# Designing a minibinder against a penicillinase repressor

The surface at issue on this penicillinase repressor, from Gammaproteobacteria, was made of a helix near the start of the chain and a stretch of helices and loops toward its end. It mixed aromatic and aliphatic side chains with several charged ones. The binder was a 64-residue miniprotein with three helices.

Target sequence: MKPNATELVILKILWRQAPRTGKEIHVEIESKLNWSYSSTRKTLERMCEKGYLAEQKQGNKKIYTATLAKVPTLALYAQEFAKQVMELDAPLPVAMFSDSNLIEADELDELEAMLNSLANNDKRDPE

Starting binder: GPRRLRRVRRRVADAARRPPGSGSARALRAFLRRIDRRRAAGDDDDDDDDELEMFANIAIILFQ

Predicted complex (target, then binder):
Amino acid sequence: MKPNATELVILKILWRQAPRTGKEIHVEIESKLNWSYSSTRKTLERMCEKGYLAEQKQGNKKIYTATLAKVPTLALYAQEFAKQVMELDAPLPVAMFSDSNLIEADELDELEAMLNSLANNDKRDPE
Amino acid sequence: GPRRLRRVRRRVADAARRPPGSGSARALRAFLRRIDRRRAAGDDDDDDDDELEMFANIAIILFQ
């Protein structure tokens, strides 16, 4: 289960501040993706169907939260990036994220633990 | 296509402009090498170009 780049932009918005209405999400996306509110709404609906977001009513509006947790989701992307782009047999060093705007400094330890766990499941090293 | 890969490479190169020794710059420069290998192979598969652009967007998100 892996969001595409557009869906990741939406998740990034919600990981920083949630819940948000569709209009609030669209205002932030509009400056980055130059697409219509209709496109934003359709994307939000598809993401809910995929299980990436949860939708709730608040009064007469719909609000959204991210169902995918930030650090586990980023760990999957980082693992695939290490394999497919950097052609590493080992996890990315988390120092590569040290100047990232997406991951807080206190989240780096959690990310490292998840990357090590994913690598162990993938390789199954004998002792 | 070739124009699309040049745009993708340009976006990654711009994002990789950071102080020497930065971990994020190293990761993005490794991605530039991957793009250049794809271009040298002459592969004109649109699905491969879609996948490569997806990785470029994700790399920029991860390492900015």

Nothing was measured in a lab: the structures were predicted, and every outcome was called from a model's score for the interface. Each trial made one or more replacements in the working design, the best so far, and was compared with it. At the start, the model could not place the binder on the target with confidence.

## The central patch and its edges

Trial 1 changed A to F at position 27, in the binder's helix 2, and the design ranked better. The model now settled on a pose, with the new ring against the target's F81, M86, L92 and M96. Phenylalanine probably gave this greasy patch something to close around that alanine was too small to supply. This became the working design.

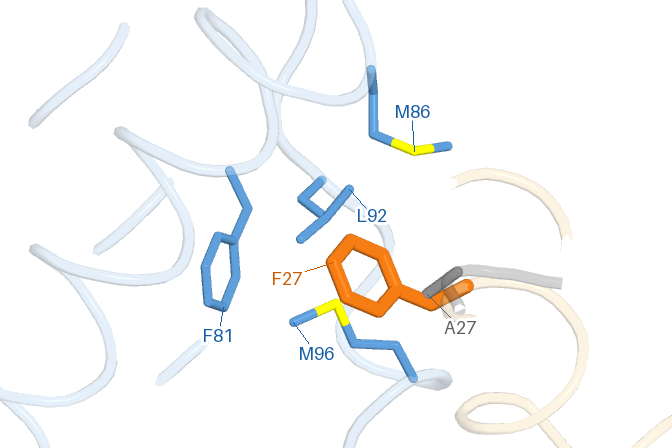
A to F at position 27, with the old side chain in gray, the new one in orange and the target's F81, M86, L92 and M96 in blue. Dashes in these pictures mark polar contacts in a single prediction; a bond that most other predictions lack is treated as absent in the text.

Trial 2 combined A to D at position 59 with L to I at position 62, both in helix 3. The predicted effect was negative. Binder A59 had grazed target F81, while binder L62 had nestled against L8, L74 and F81; now no reliable pose remained. A charge beside an aromatic ring or a differently branched side chain could each have been responsible. Both were dropped.

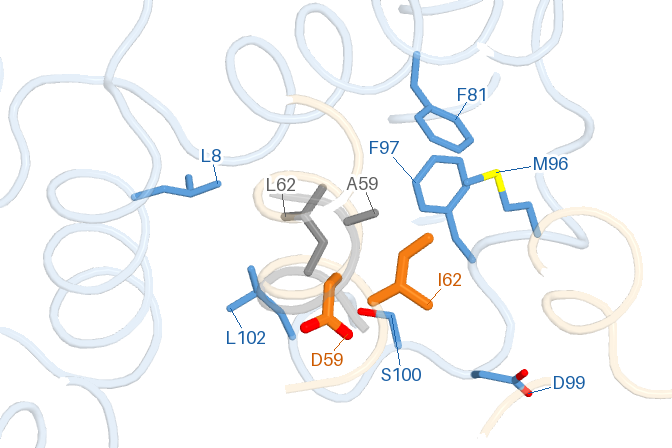
L to I at position 62 and A to D at position 59, with target residues including L8, F81 and F97.

In trial 3, R to Y at position 37 was predicted to be neutral. The arginine's salt bridge to target E87 disappeared and tyrosine found no lasting partner, though binder A59 settled onto target F81. The bridge seemed dispensable in this design, but with nothing gained overall, arginine stayed.

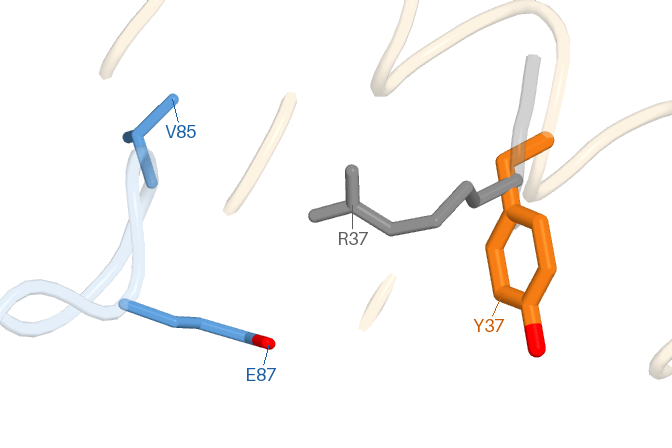
R to Y at position 37, with the target's V85 and E87.

Trial 4 paired L to F at position 28 with M to Q at position 54, and was superior by the score. Neither position held a steady contact with the target, before or after. Elsewhere, binder F27 traded target L92 for V85, binder R34 gained contact with E87 and a hydrogen bond to the Q84 backbone, and binder I58 left F81. The benefit may have come indirectly, through how the helices sat together. Both replacements were carried forward.

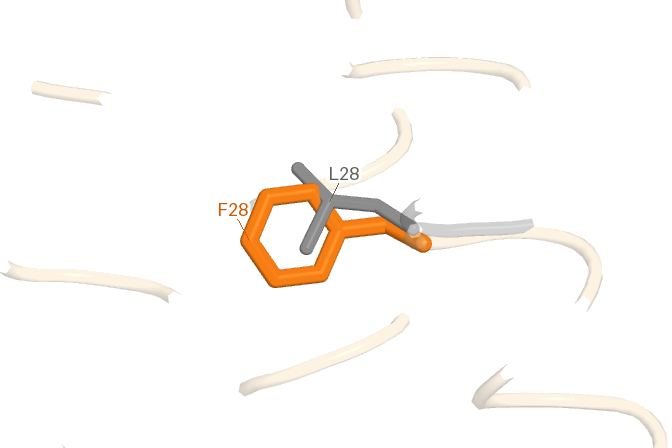
L to F at position 28, with no target residue near enough to be drawn.

Changing F to L at position 63 in trial 5 left the ranking about level. Leucine lay against target M96 and F97 just as phenylalanine had, suggesting that an aromatic ring was not required here. The working design kept F63.

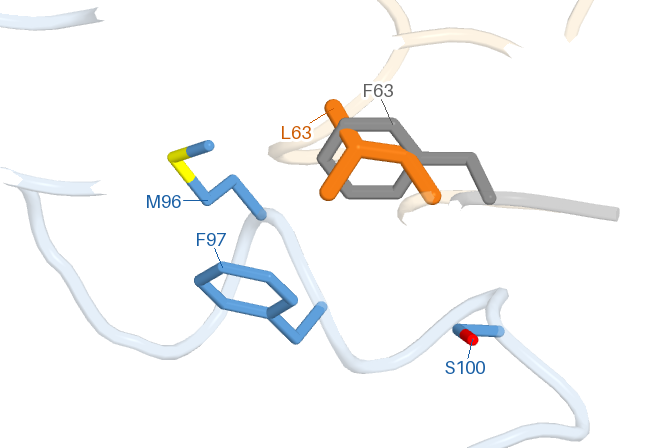
F to L at position 63, with the target's M96, F97 and S100.

Trial 6 changed R to S at position 37 and Q to L at position 64, for a neutral predicted effect. The salt bridge to target E87 was lost again. At the binder's tip, glutamine had only brushed target K12 and the loop around N101, and leucine made no firmer contact. Neither replacement was adopted.

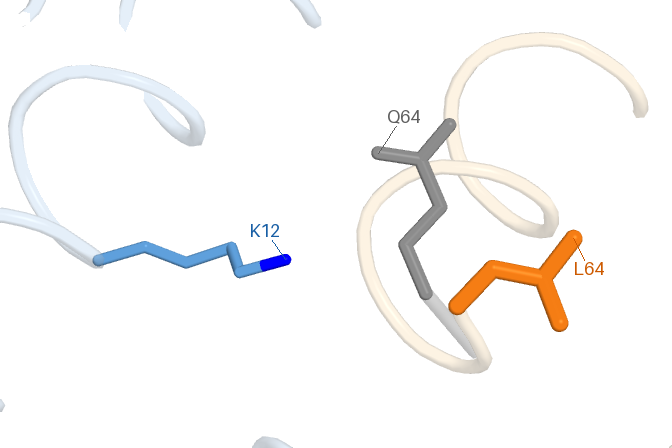
Q to L at position 64, with the target's K12.

## Helix 2 along the target's V85 and M86

With F to W at position 27, trial 7 was less likely to bind, by the model. Phenylalanine had fitted among target F81, V85, M86 and M96, whereas tryptophan left the model unsure where the binder belonged. Its larger double ring probably exceeded the available room, and F27 remained.

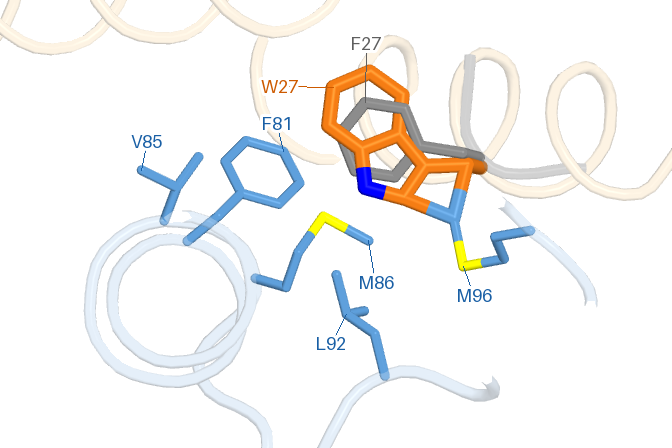
F to W at position 27, with the target's F81, V85, M86, L92 and M96.

Trial 8, F to L at position 31, was predicted to be beneficial. Both side chains rested on target V85, but with leucine there, binder R26 reached M86 and binder I58 returned to F81. Binder R34 gave up its contact with target E87, salt bridge included. The smaller side chain may have let the helices seat more comfortably, and it joined the working design.

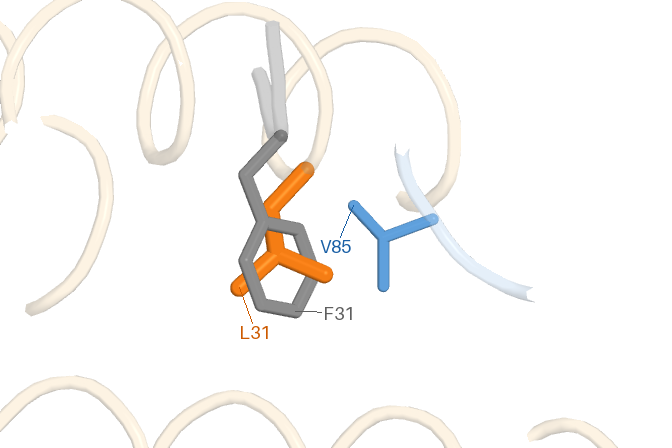
F to L at position 31, with the target's V85.

## Helix 3 and the start of helix 2

Trial 9 made three replacements: F to Y at position 55, I to V at position 61 and L to G at position 62. It ranked worse. The tyrosine added a hydrogen bond to target E80, but the shorter valine lost its side-chain packing on A5 and K12. Glycine kept the backbone hydrogen bond to target S100 while surrendering all of leucine's packing on L8, L74, Y77 and F81. That emptied space was a plausible cause, though it was not tested alone. The set was discarded.

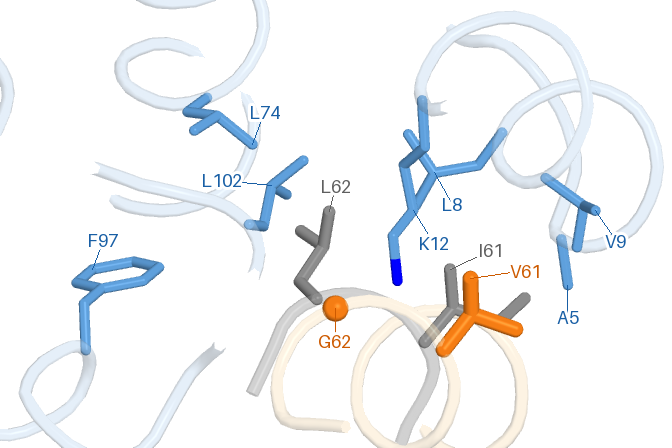
I to V at position 61 and L to G at position 62, with target residues including A5, L8, V9, K12 and L74.

In trial 10, G to M at position 23 together with L to Y at position 62 was inferior by the score. Methionine lay on target A95 and M96, but glycine's backbone hydrogen bond to D99 was gone. Tyrosine exchanged target L8 for F97 and hydrogen-bonded to the L74 backbone, while binder R26 came away from M86 and M96. The added bulk may have displaced neighboring contacts, and neither replacement was kept.

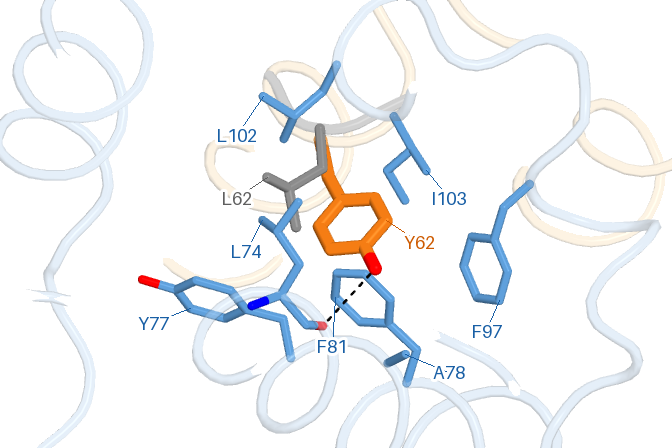
L to Y at position 62, with target residues including L74, Y77, F81 and F97.

Trial 11 brought together S to I at position 24, F to L at position 27 and F to H at position 55, and ranked about the same. Binder L27 touched the same target residues as the ring it replaced. Histidine hydrogen-bonded to target E80 but lost Q84, and isoleucine leaned on D99 in place of serine's backbone bond to M96. Binder S22 lost its hydrogen bond to D99, while binder R34 regained its salt bridge to E87. Gains and losses may have cancelled, and the working design stood.

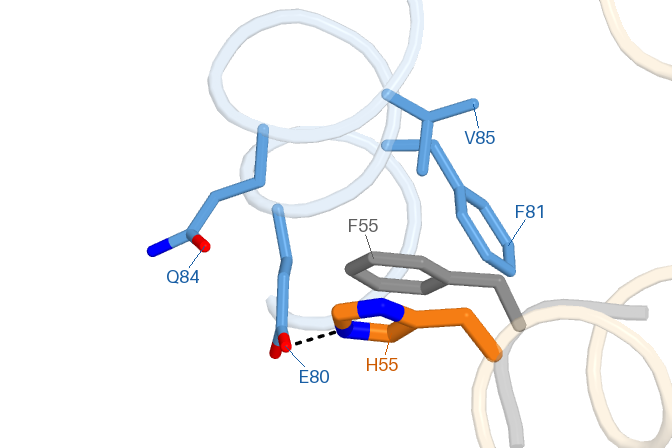
F to H at position 55, with the target's E80, F81, Q84 and V85.

## Helix 2 from V85 to the target's D99 loop

F to V at position 27, in trial 12, was predicted to be neutral. Valine still reached target F81 and M96 but fell short of V85 and M86. Binder A30 moved onto V85, perhaps compensating. The site thus appeared to tolerate a smaller hydrophobic residue more readily than tryptophan, although phenylalanine was retained.

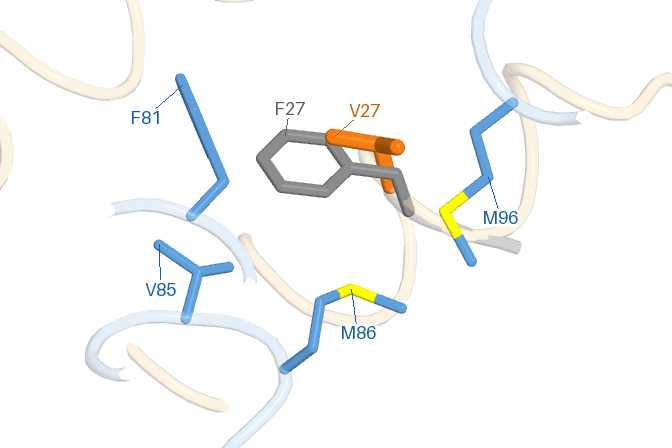
F to V at position 27, with the target's F81, V85, M86 and M96.

Trial 13 changed L to I at position 31, and the predicted effect was negative. Isoleucine only skimmed target V85, where leucine had packed properly. Binder R26, F27 and A59 also lost their contacts with M86, V85 and F81, respectively. The two side chains are the same size, so isoleucine's branch close to the backbone was the likely difficulty. Leucine stayed.

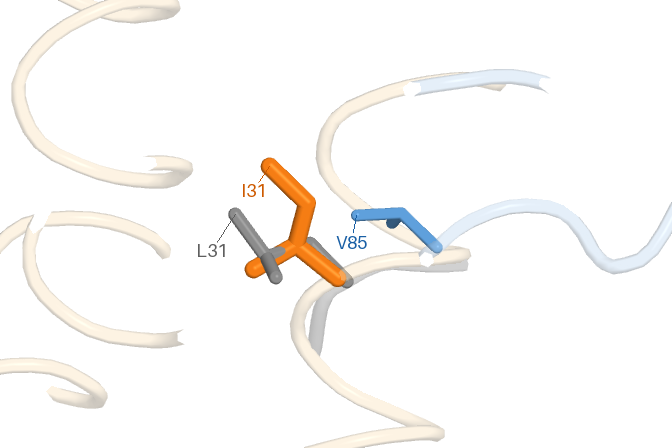
L to I at position 31, with the target's V85.

Trial 14, L to M at position 31 plus Q to W at position 64, ranked worse. Methionine kept the contact with target V85, and tryptophan, like glutamine, merely grazed K12 and N101. Binder F63 lost touch with target F81, but the contacts did not reveal which replacement was at fault. Both were set aside.

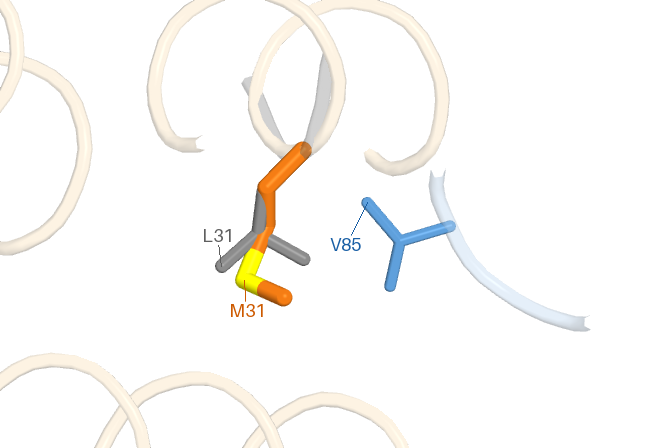
L to M at position 31, with the target's V85.

In trial 15, S to E at position 24 was predicted to be deleterious. Serine had allowed a backbone-to-backbone hydrogen bond with target M96; glutamate lost it and placed a negative charge close to D99. Binder S22 let go of D99 as well, and binder R26 and F63 slipped off M86 and F81. Repulsion between the acids was a reasonable explanation, especially as uncharged isoleucine had been tolerated in trial 11, albeit with other replacements. S24 was kept.

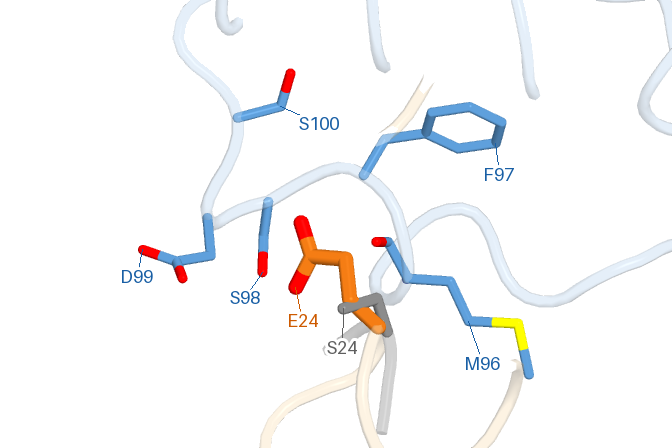
S to E at position 24, with the target's loop region from M96 to S100, including D99.

Trial 16 applied R to S at position 37 on its own, and was inferior by the score. The salt bridge to target E87 vanished, along with binder R26's packing on M86 and M96. Losing this bridge had made little difference in trials 3 and 6, but binder R34 had since parted from E87, which may have left R37 more important. The arginine remained.

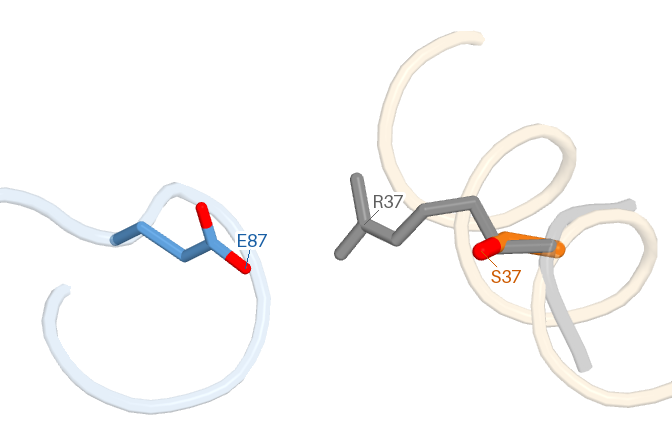
R to S at position 37, with the target's E87.

## The binder's outer positions and the rim near M96

Trial 17 changed R to E at position 3 and D to E at position 48, and the design was more likely to bind, by the model. Neither position had a steady target contact in either design. The only new feature put binder E51 near target E80, a normally unfavorable pairing of like charges, so the contacts did not explain the gain. Both replacements were carried forward.

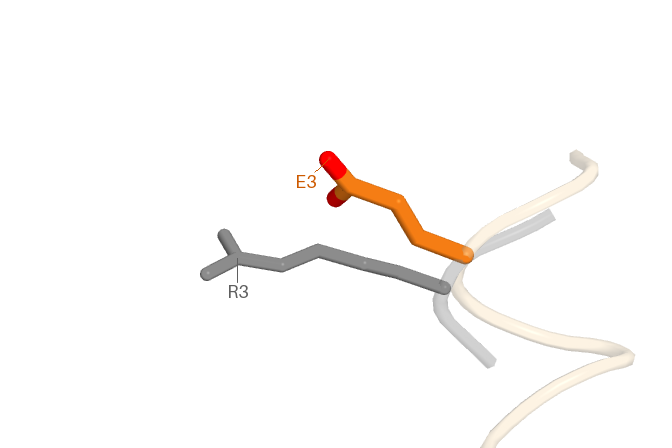
R to E at position 3, with no target residue close enough to appear.

Trial 18 combined P to A at position 19, P to R at position 20 and G to P at position 23. It ranked far better. Positions 19 and 20 stayed clear of the target. Binder G23 had only hovered near target A95, M96 and D99, whereas proline packed against A95; binder S24 also settled on M96, though binder L62 left F81. Proline often suits a helix's first turn, and moving the rigid residues around may have steadied the entry into helix 2. No replacement could be credited individually, and all three entered the working design.

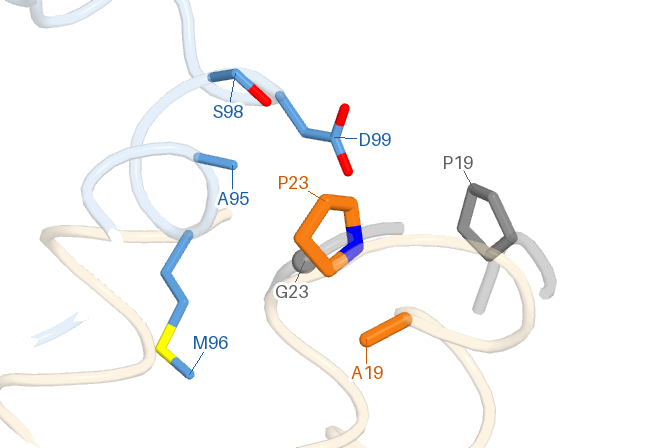
G to P at position 23 and P to A at position 19, with the target's A95, M96, S98 and D99.

In trial 19, F to L at position 63 with Q to H at position 64 had a strongly negative predicted effect. Leucine held target F81 and F97 but lost M96, and histidine lost glutamine's faint touch on S100. Binder A30 and L62 came off M86 and F97, despite new packing elsewhere. Since L63 had been neutral in trial 5, the cause could have been the histidine, the combination or the altered background. Neither was kept.

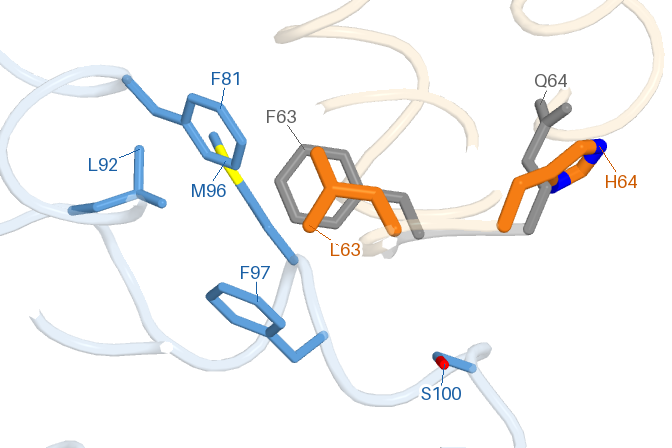
F to L at position 63 and Q to H at position 64, with the target's F81, L92, M96, F97 and S100.

## The complete interface

The best design was the one from trial 18, carrying the replacements of trials 1, 4, 8, 17 and 18. It ranked far better than the start, and its interface was predicted with confidence.

Final binder: GPERLRRVRRRVADAARRARGSPSARFFRALLRRIDRRRAAGDDDDDEDDELEQFANIAIILFQ

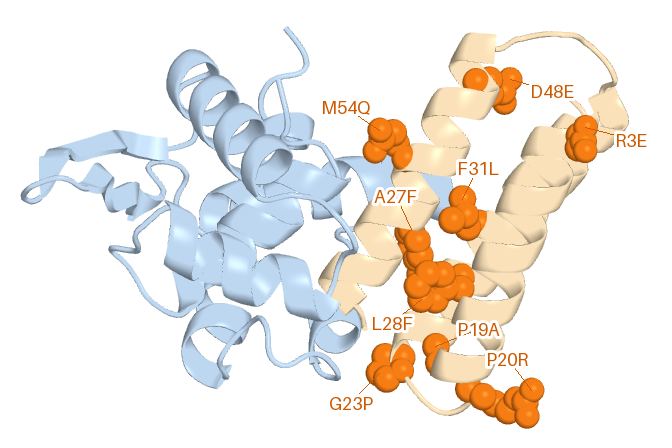
The whole final complex, with the target in pale blue, the binder in pale orange and side chains that differ from the start as orange spheres.

The predictions favored a hydrophobic face built from two binder helices. On helix 2, position 27 needed a moderately sized nonpolar side chain for the target's F81, V85, M86 and M96: phenylalanine served, valine was tolerated, and alanine and tryptophan gave no confident pose. At position 31, against target V85, leucine outranked both phenylalanine and isoleucine.

On helix 3, binder F55, I58, A59, I61, L62 and F63 covered the target from A5, L8 and V9 across Y77 and F81 to F97. Leucine looked the safest choice at position 62, although its alternatives were only tried alongside other replacements.

At the rim, the model favored arginine at position 37 for target E87 and, as part of a group of replacements, proline at position 23 beside A95. Binder S22 and R34 added hydrogen bonds to target D99 and the Q84 backbone. The predictions argued against an acid at position 24 near target D99, an oversized ring in the central patch, and, more tentatively, stripping away the side chains that packed at the end of helix 3.